# Shaping a minibinder against a phosphotyrosine protein phosphatase I domain

The starting design is a 71-residue, three-helix minibinder that lays its first two helices against a largely loop-built surface of its target, a phosphotyrosine protein phosphatase I domain-containing protein.

Target sequence: MGLDCSKPAPEMLKTYGAHYNKNVMFLCNHNSCRSQMADAWLRQLRGSASVGVASAGIVGGTAVKEGAIAVMKEAGIDISEFSSDAMADFKPEDFDVVISCCGCGSKLDGDKEAWKQRAVFQDWNLDDPPAIDPGDLSAYRRVRDETKAKCQELLASLS

Starting binder sequence: QREELEKEYRKALEEAFLSIEYAAKKGSKNFAKKLLKGVKKFIKDAAEVGLSEEFIKEAEKKYEEMKKIVQ

Predicted complex (target, then binder):
């Protein structure tokens, strides 16, 4: 029943819009691992900076991977309640920065091309931890830490 | 400590409510509905963490107002 201060409140909710100076969308195929870790890192690292953050799957949303939940928890961030969302539910013009975590820029074709035409588009081409070794958290930890570094660089470039 | 945590929760809710209104207005209605569902869970979590009854009632009132906007 006591007060639990171990969970920072804002990490649970994806928020973006005109009330932020910059809005960032993190994409991967299913919004289950890499884009979730990037979403969580940027939201934690932004502090009081006016940066909206969302994440989504290019081919649809599924669920957050248990491996991603486990390694982010090791870093003090609880993503177990994060939603997994589809890119189709968002409008590309609402975002200033679009990051493909997966090296999936070629999947952004046809009417999805608008996602690459935002002011900033980057492809981080992060390894896919389940594809490397689904039972070994070491791949998840490596990508978690690489994603943190990428988010730090991105945040610095936005100030 | 409790006062500072309520300040963080209040800020997160305010930003979420603004995002719900924004997303609904821009035609991202499916996301607005999902964010509203997340807000309901967030308020439940705030109650379980032990935030004040006054905070919870205020948050629930605003949640009901947002439901009308999103429907």
């Amino acid at each position: 029943m006591g007060l639990d201060c171990s969970k920072p409140a804002p990490e649970m909710l994806k928020t973006y819009g005109a009330h932020y100076n910059k809005n960032v969308m993190f994409l991967c195929n299913h919004n289950s691992c890499r884009s979730q870790m990037a979403d969580a890192w940027l939201r934690q690292l932004r502090g009081s900076a006016s940066v909206g953050v969302a994440s989504a799957g290019i081919v649809g949303g599924t669920a957050v991977k248990e491996g991603a939940i486990a390694v982010m928890k090791e870093a003090g961030i609880d993503i177990s309640e994060f939603s997994s969302d589809a890119m189709a539910d968002f409008k590309p013009e609402d975002f200033d920065v679009v990051i493909s975590c997966c090296g999936c820029g070629s999947k952004l074709d046809g009417d999805k091309e608008a996602w690459k035409q935002r002011a900033v588009f980057q492809d981080w081409n992060l390894d896919d931890p389940p594809a490397i070794d689904p039972g070994d958290l070491s791949a998840y930890r490596r990508v978690r830490d690489e994603t943190k570094a990428k988010c730090q660089e991105l945040l610095a470039s936005l100030s | 400590q409790r006062e500072e945590l309520e300040k963080e929760y209040r800020k997160a809710l305010e930003e979420a409510f603004l995002s719900i209104e924004y997303a609904a207005k821009k035609g991202s209605k499916n996301f607005a509905k999902k964010l509203l569902k997340g807000v309901k869970k967030f308020i439940k979590d705030a109650a379980e963490v032990g935030l004040s009854e006054e905070f919870i009632k205020e948050a629930e009132k605003k949640y009901e107002e947002m439901k009308k906007i999103v429907q």

Binder helix 1 runs from target L3 past T15 to Y20 and on to D94. The connecting turn meets target D89, and helix 2 travels back past D85 and L13. Every structure and binding outcome here is computed by a model, and none is measured. Each round mutates the baseline, meaning the best design so far.

## Helix 2 and the loop that follows

Round 1. Compared with the baseline, does the version with L35I and V49Y bind better?

Prediction: No, binding declines. Binder L35 rests against target L13, whereas isoleucine only grazes K14. At binder position 49, tyrosine trades valine's contact with target L3 for the stretch from C5 to P8. Losing the hydrophobic pairing with L13 may outweigh that wider reach, but the two mutations cannot be judged separately here. Neither is kept.

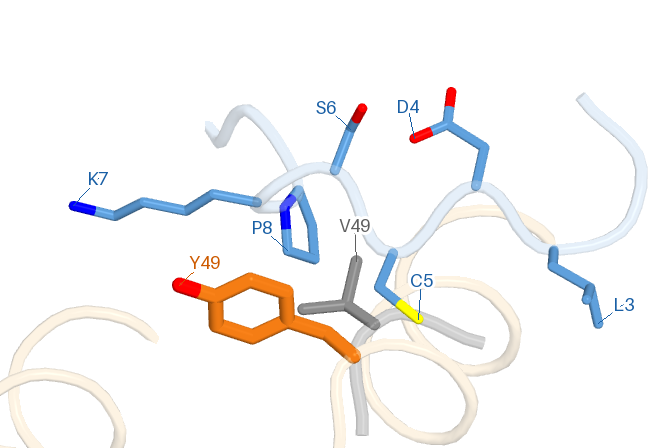
V49Y beside target L3 to P8, with the old side chain in gray, the new one in orange and target residues in blue. Each close-up shows one of several predicted models, with close polar atoms joined by dashes; the description keeps to bonds found in a majority of the models.

Round 2. What's the verdict on F31L?

Prediction: Unfavorable, with much weaker binding. Binder F31 nestles among target K14, Y16 and F90. Leucine keeps Y16 and F90 but exchanges K14 for D89. Nearby, binder S28 loses its hydrogen bond to target D89, K34 its salt bridge to D85, and L35 its contact with L13. The broad, flat ring probably both fills this aromatic site and positions its neighbors. F31 stays.

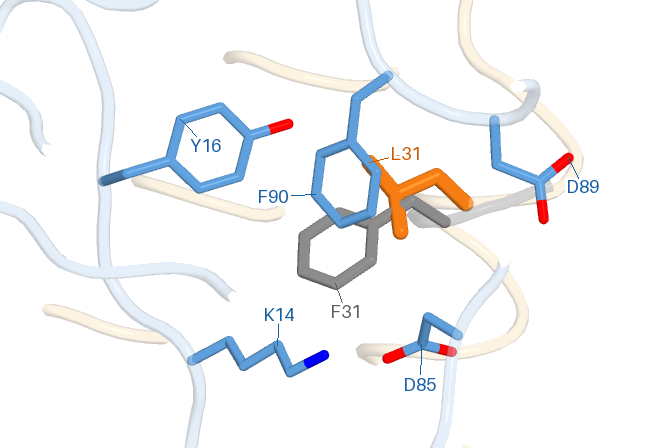
F31L among target K14, Y16, D85, D89 and F90.

Round 3. How does binding fare with K41T?

Prediction: No real change. Binder K41 only brushes target E81, while threonine settles against target M12. Giving up a marginal contact for a small nonpolar one seems an even trade, and the baseline retains lysine.

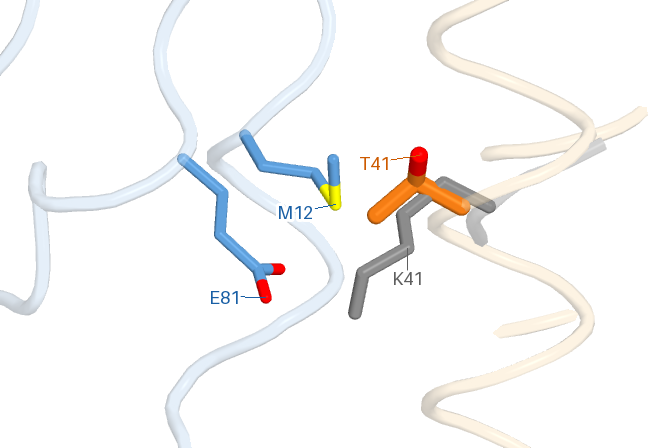
K41T with target M12 and E81.

Round 4. What would you expect L51V to do to binding strength, if anything?

Prediction: Probably nothing. Binder L51, in the loop after helix 2, hardly reaches target L3, and the shorter valine has no lasting contact with the target. Helix 1 picks up contacts with target K7 and P8 as binder R2 leaves L3, with no net benefit. The mutation is set aside.

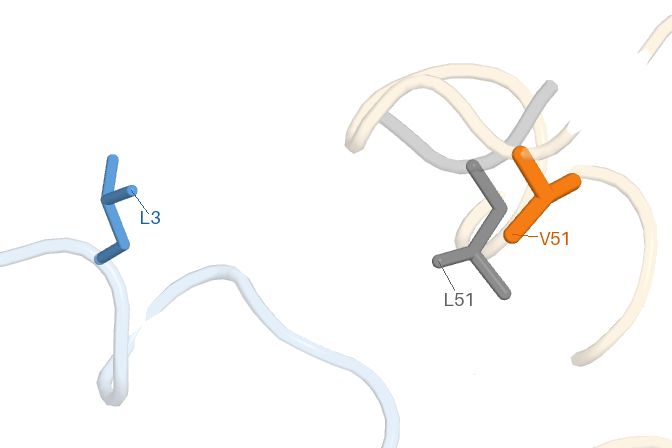
L51V near target L3.

## The middle of helix 1

Round 5. Does S19Q damage the interface?

Prediction: Yes, binding likely suffers badly. Binder S19 sits against target T15 and hydrogen-bonds to the backbone of Y16. With glutamine, the model cannot place the binder reliably, so there are no new contacts to interpret. A serine bonded to backbone implies a close approach, which may leave no room for a longer side chain. Serine remains.

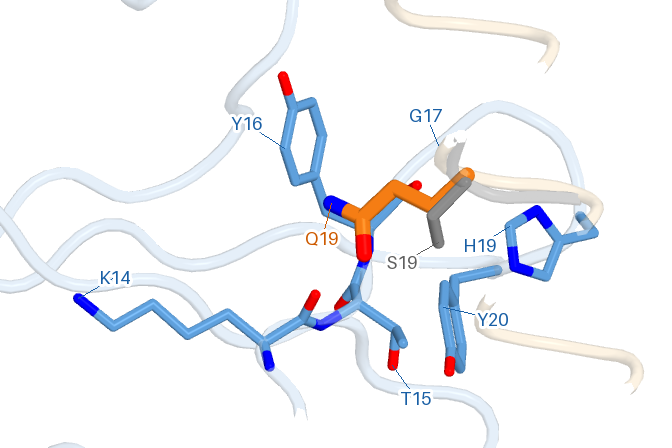
S19Q, overlaid on the earlier design's pose, beside target K14 to G17, H19 and Y20.

Round 6. In which direction does L18I push binding?

Prediction: Downward. Both leucine and isoleucine at binder position 18 lean on target H19, so the contacts do not explain the decline. Isoleucine branches closer to the backbone and may suit the helix or the histidine ring less well. L18 is retained.

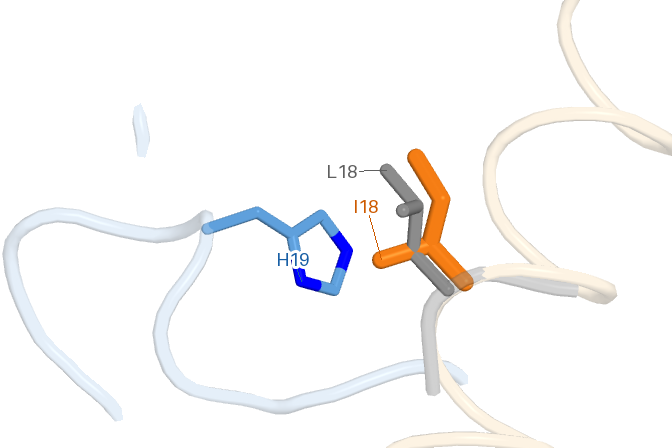
L18I next to target H19.

## The far end of helix 2

Round 7. Against the baseline, do F42V and V49Y together improve binding?

Prediction: Yes, binding improves. Binder F42 touches target M12 and L13, and the smaller valine keeps only L13. Binder position 49 moves from target L3 to P8, a proline whose ring offers a good surface for an aromatic side chain. Binder L5 also reaches P8.

Less bulk at 42 may let the helix settle differently as the tyrosine finds its place. V49Y also features in the weaker pair of round 1, and neither mutation is tested alone, so the credit belongs to the combination. Both enter the baseline.

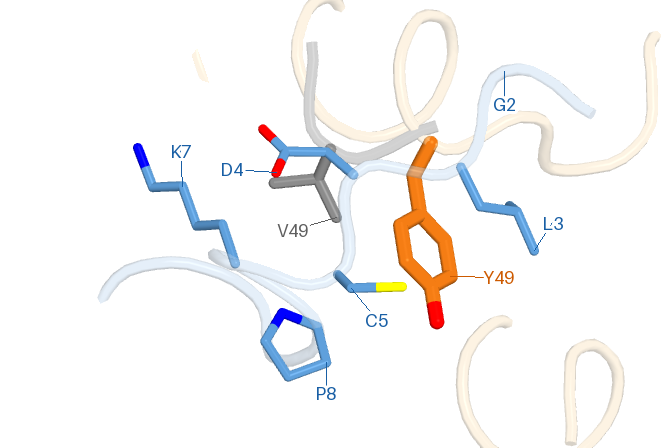
V49Y with target G2 to C5, K7 and P8.

## The patch between target Y16 and D94

Round 8. What's the verdict on Y22G with L35I?

Prediction: Unfavorable, and by a wide margin. Binder Y22 covers target Y16, G17, A18 and D94 and hydrogen-bonds to D94. Glycine holds none of these contacts and tends to loosen a helix. Isoleucine at binder position 35 again gives up target L13 and only skims K14. Removing the ring is a plausible major cost, though both mutations may contribute. The pair is dropped.

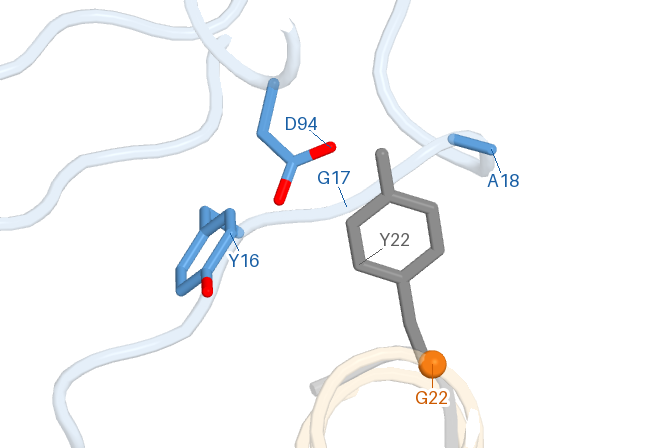
Y22G opposite target Y16, G17, A18 and D94.

Round 9. Where does binding stand with Y22F?

Prediction: Favorable, with stronger binding. Phenylalanine covers the same target residues as tyrosine but lacks the hydroxyl that bonds to D94. Close by, the backbone of binder K29 and N30 now hydrogen-bonds to target D89, replacing a bond from the N30 side chain, and S28 also presses against D89.

The ring therefore seems to matter more than its hydroxyl. Shedding that group may let the start of helix 2 seat better on the aspartate, whose negative charge suits the free backbone NH groups there. Y22F joins the baseline.

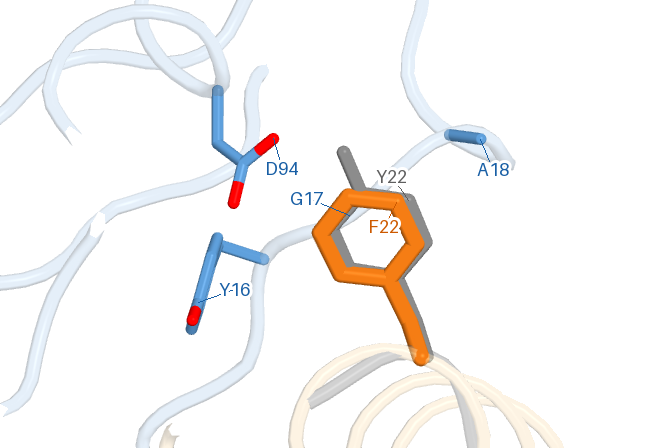
Y22F against target Y16, G17, A18 and D94.

## Along the target loop from P10 to Y16

Round 10. What would you expect from E8Q together with A12T?

Prediction: Probably no change in binding. Binder positions 8 and 12 both touch target P10 before and after, and threonine additionally reaches target L13. Proline has no charge for the glutamate to pair with, which may be why a neutral replacement is tolerated. Neither mutation is adopted.

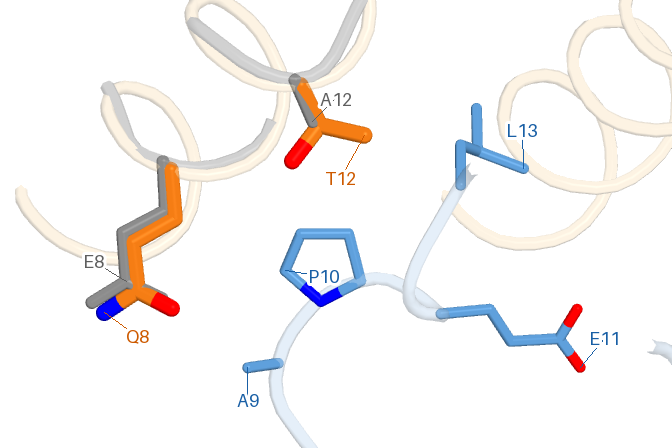
E8Q and A12T beside target A9, P10, E11 and L13.

Round 11. Do E8N and S19R harm the interface?

Prediction: Yes, binding likely suffers severely. In the baseline, binder E8 touches target P10, and S19 fits against target T15 and the Y16 backbone. The variant has no dependable modelled pose. Since S19Q alone has the same effect, crowding by the long arginine is the likelier cause, although E8N may add to it. Both are discarded.

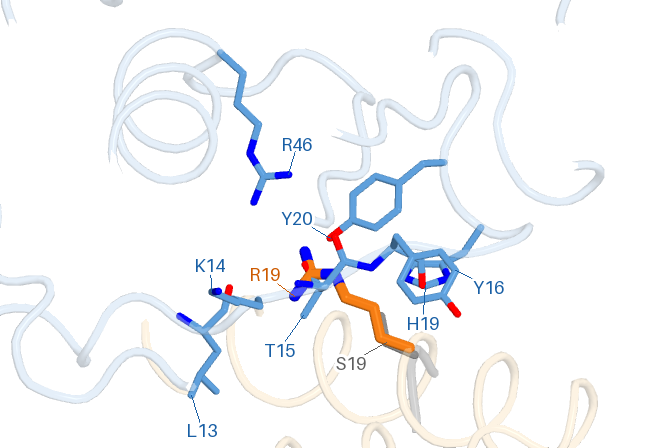
S19R, overlaid on the earlier design's pose, near target L13 to Y16, H19, Y20 and R46.

Round 12. Which way does L35A move binding?

Prediction: Downward. Alanine in place of binder L35 loses target L13 and makes only glancing contact with K14, as isoleucine does. Binder E8 also leaves target P10, and the salt bridge from binder K41 to target E11 disappears. This single mutation suggests that leucine's reach to L13 matters, and it may account for part of the decline in rounds 1 and 8. L35 stays.

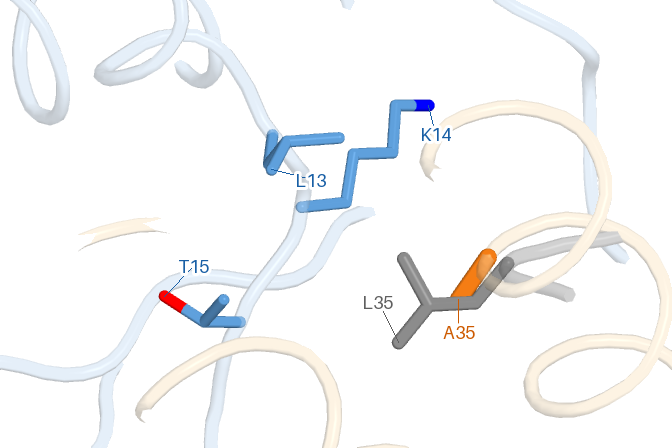
L35A with target L13, K14 and T15.

Round 13. Does A12T on its own bind better than the baseline?

Prediction: No, binding is on a par. Threonine keeps binder A12's contact with target P10 and adds L13, as in round 10. An extra contact evidently need not bring a gain, and alanine is left in place.

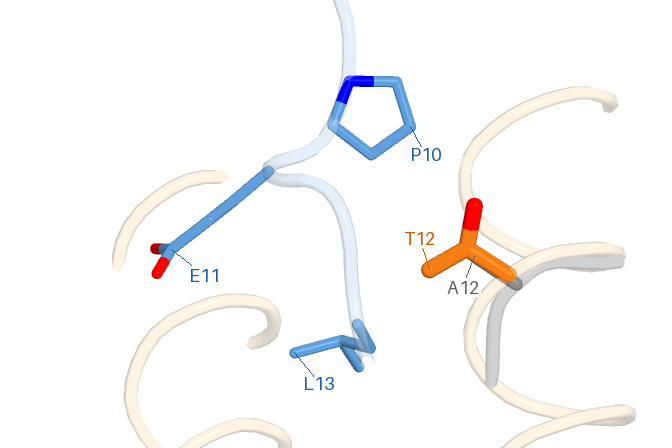
A12T beside target P10, E11 and L13.

## Helix 3 and the neighboring helix 2

Round 14. What's the verdict on M66L?

Prediction: Neutral, with binding essentially unchanged. Binder position 66 lies in helix 3, and neither residue makes sustained contact with the target. One hydrophobic side chain presumably stands in for the other within the binder. Methionine is retained.

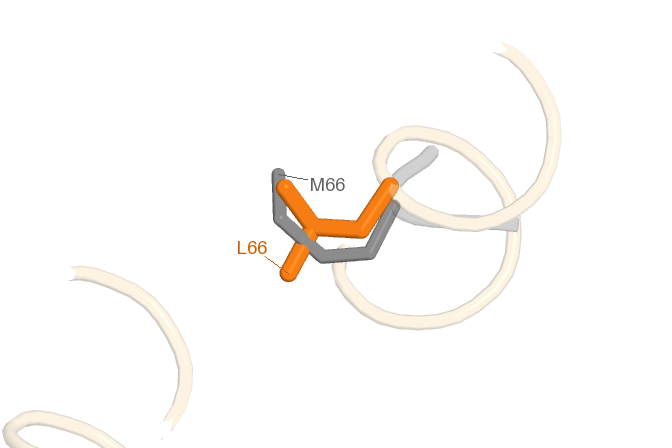
M66L, with no target residue close enough to be drawn.

Round 15. How does binding come out with Y49F?

Prediction: No real difference. Phenylalanine preserves binder Y49's contact with target P8 and adds target K7, including a hydrogen bond made through the binder's backbone. The hydroxyl appears dispensable here, but removing it brings no benefit, unlike at position 22. The baseline keeps tyrosine.

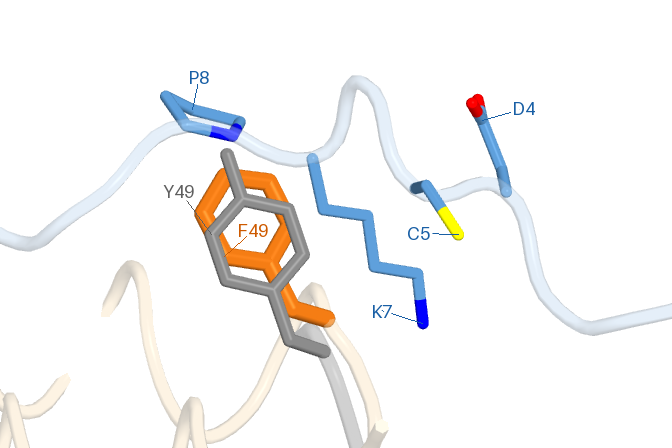
Y49F with target D4, C5, K7 and P8.

Round 16. What would you expect N30T and V42I to do to binding strength?

Prediction: Probably weaken it. Threonine at binder position 30 still touches target D89, but the backbone hydrogen bonds to D89 from binder positions 29, 30 and 31 all vanish. Isoleucine at binder position 42 keeps target L13 and adds E11. Disturbing the grip on D89 is a plausible cause, though neither mutation is isolated. The pair is not carried forward.

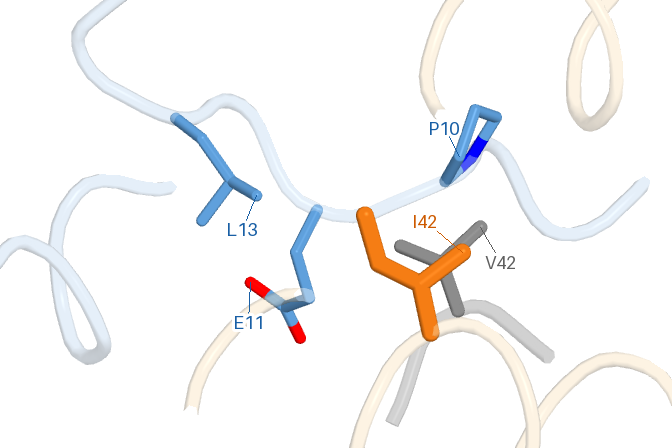
V42I near target P10, E11 and L13.

## Around the turn between helices 1 and 2

Round 17. Does F31R damage the interface?

Prediction: Yes, binding likely suffers greatly. Arginine still meets target Y16 and F90 and forms a salt bridge with D85, but it loses phenylalanine's contact with K14 and the backbone bond to D89. Binder S28 also lets go of D89. The new charge pair apparently cannot replace the ring, and with leucine also faring poorly, the site seems to favor aromatic shape over hydrophobicity or length alone. F31 remains.

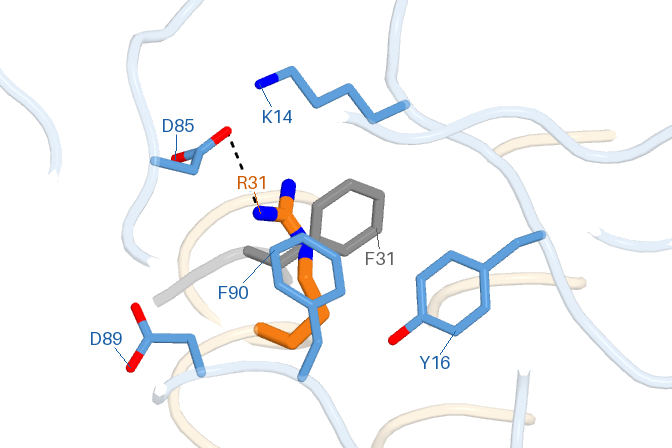
F31R among target K14, Y16, D85, D89 and F90.

Round 18. In which direction does K26R push binding?

Prediction: Neither way; it stays put. Lysine and arginine at the end of binder helix 1 both lie against target D94 and form a salt bridge with it. Binder S28 gains a hydrogen bond to target Y16 without shifting the outcome. Either positive side chain seems to serve, and lysine is kept.

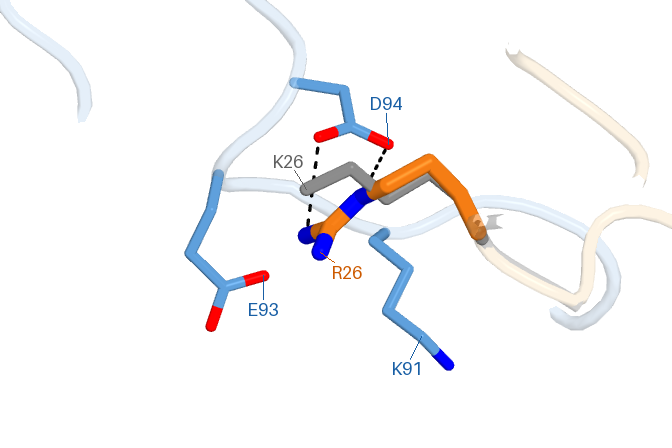
K26R with target K91, E93 and D94.

## The resulting interface

The best design overall is the baseline from round 9, carrying F42V, V49Y and Y22F. It has a confidently modelled interface and is predicted to bind far better than the starting design.

Final binder sequence: QREELEKEYRKALEEAFLSIEFAAKKGSKNFAKKLLKGVKKVIKDAAEYGLSEEFIKEAEKKYEEMKKIVQ

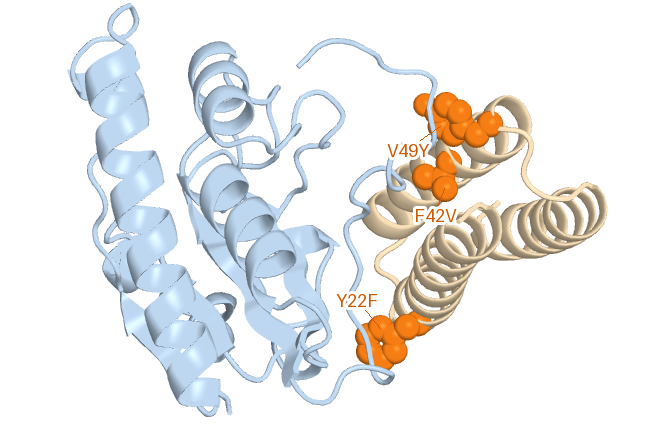
The whole final complex, with the target in pale blue, the binder in pale orange and side chains that differ from the start as orange spheres.

## What this target wants from a binder

The predictions favor aromatic rings on either side of the binder's first turn: F22 over target Y16 to A18 and D94, and F31 among target K14, Y16 and F90. Phenylalanine does better than tyrosine at 22, and much better than leucine or arginine at 31. They also favor a small serine at binder position 19, bonded to the target Y16 backbone, with leucine at 18 against target H19 and at 35 against target L13.

The start of binder helix 2 appears best left free to offer its backbone to target D89. At the other end, the predictions favor valine at 42 combined with tyrosine or phenylalanine at 49, over target P8. Lysine or arginine at binder position 26 suits target D94, and the substitutions tried at 12, 41, 51 and 66 make little difference.

By these predictions, the things to avoid are long side chains at 19, loss of the ring at 31 and probably at 22, and shortened or beta-branched replacements for the leucines at 18 and 35. New contacts elsewhere do not appear to make up for such losses.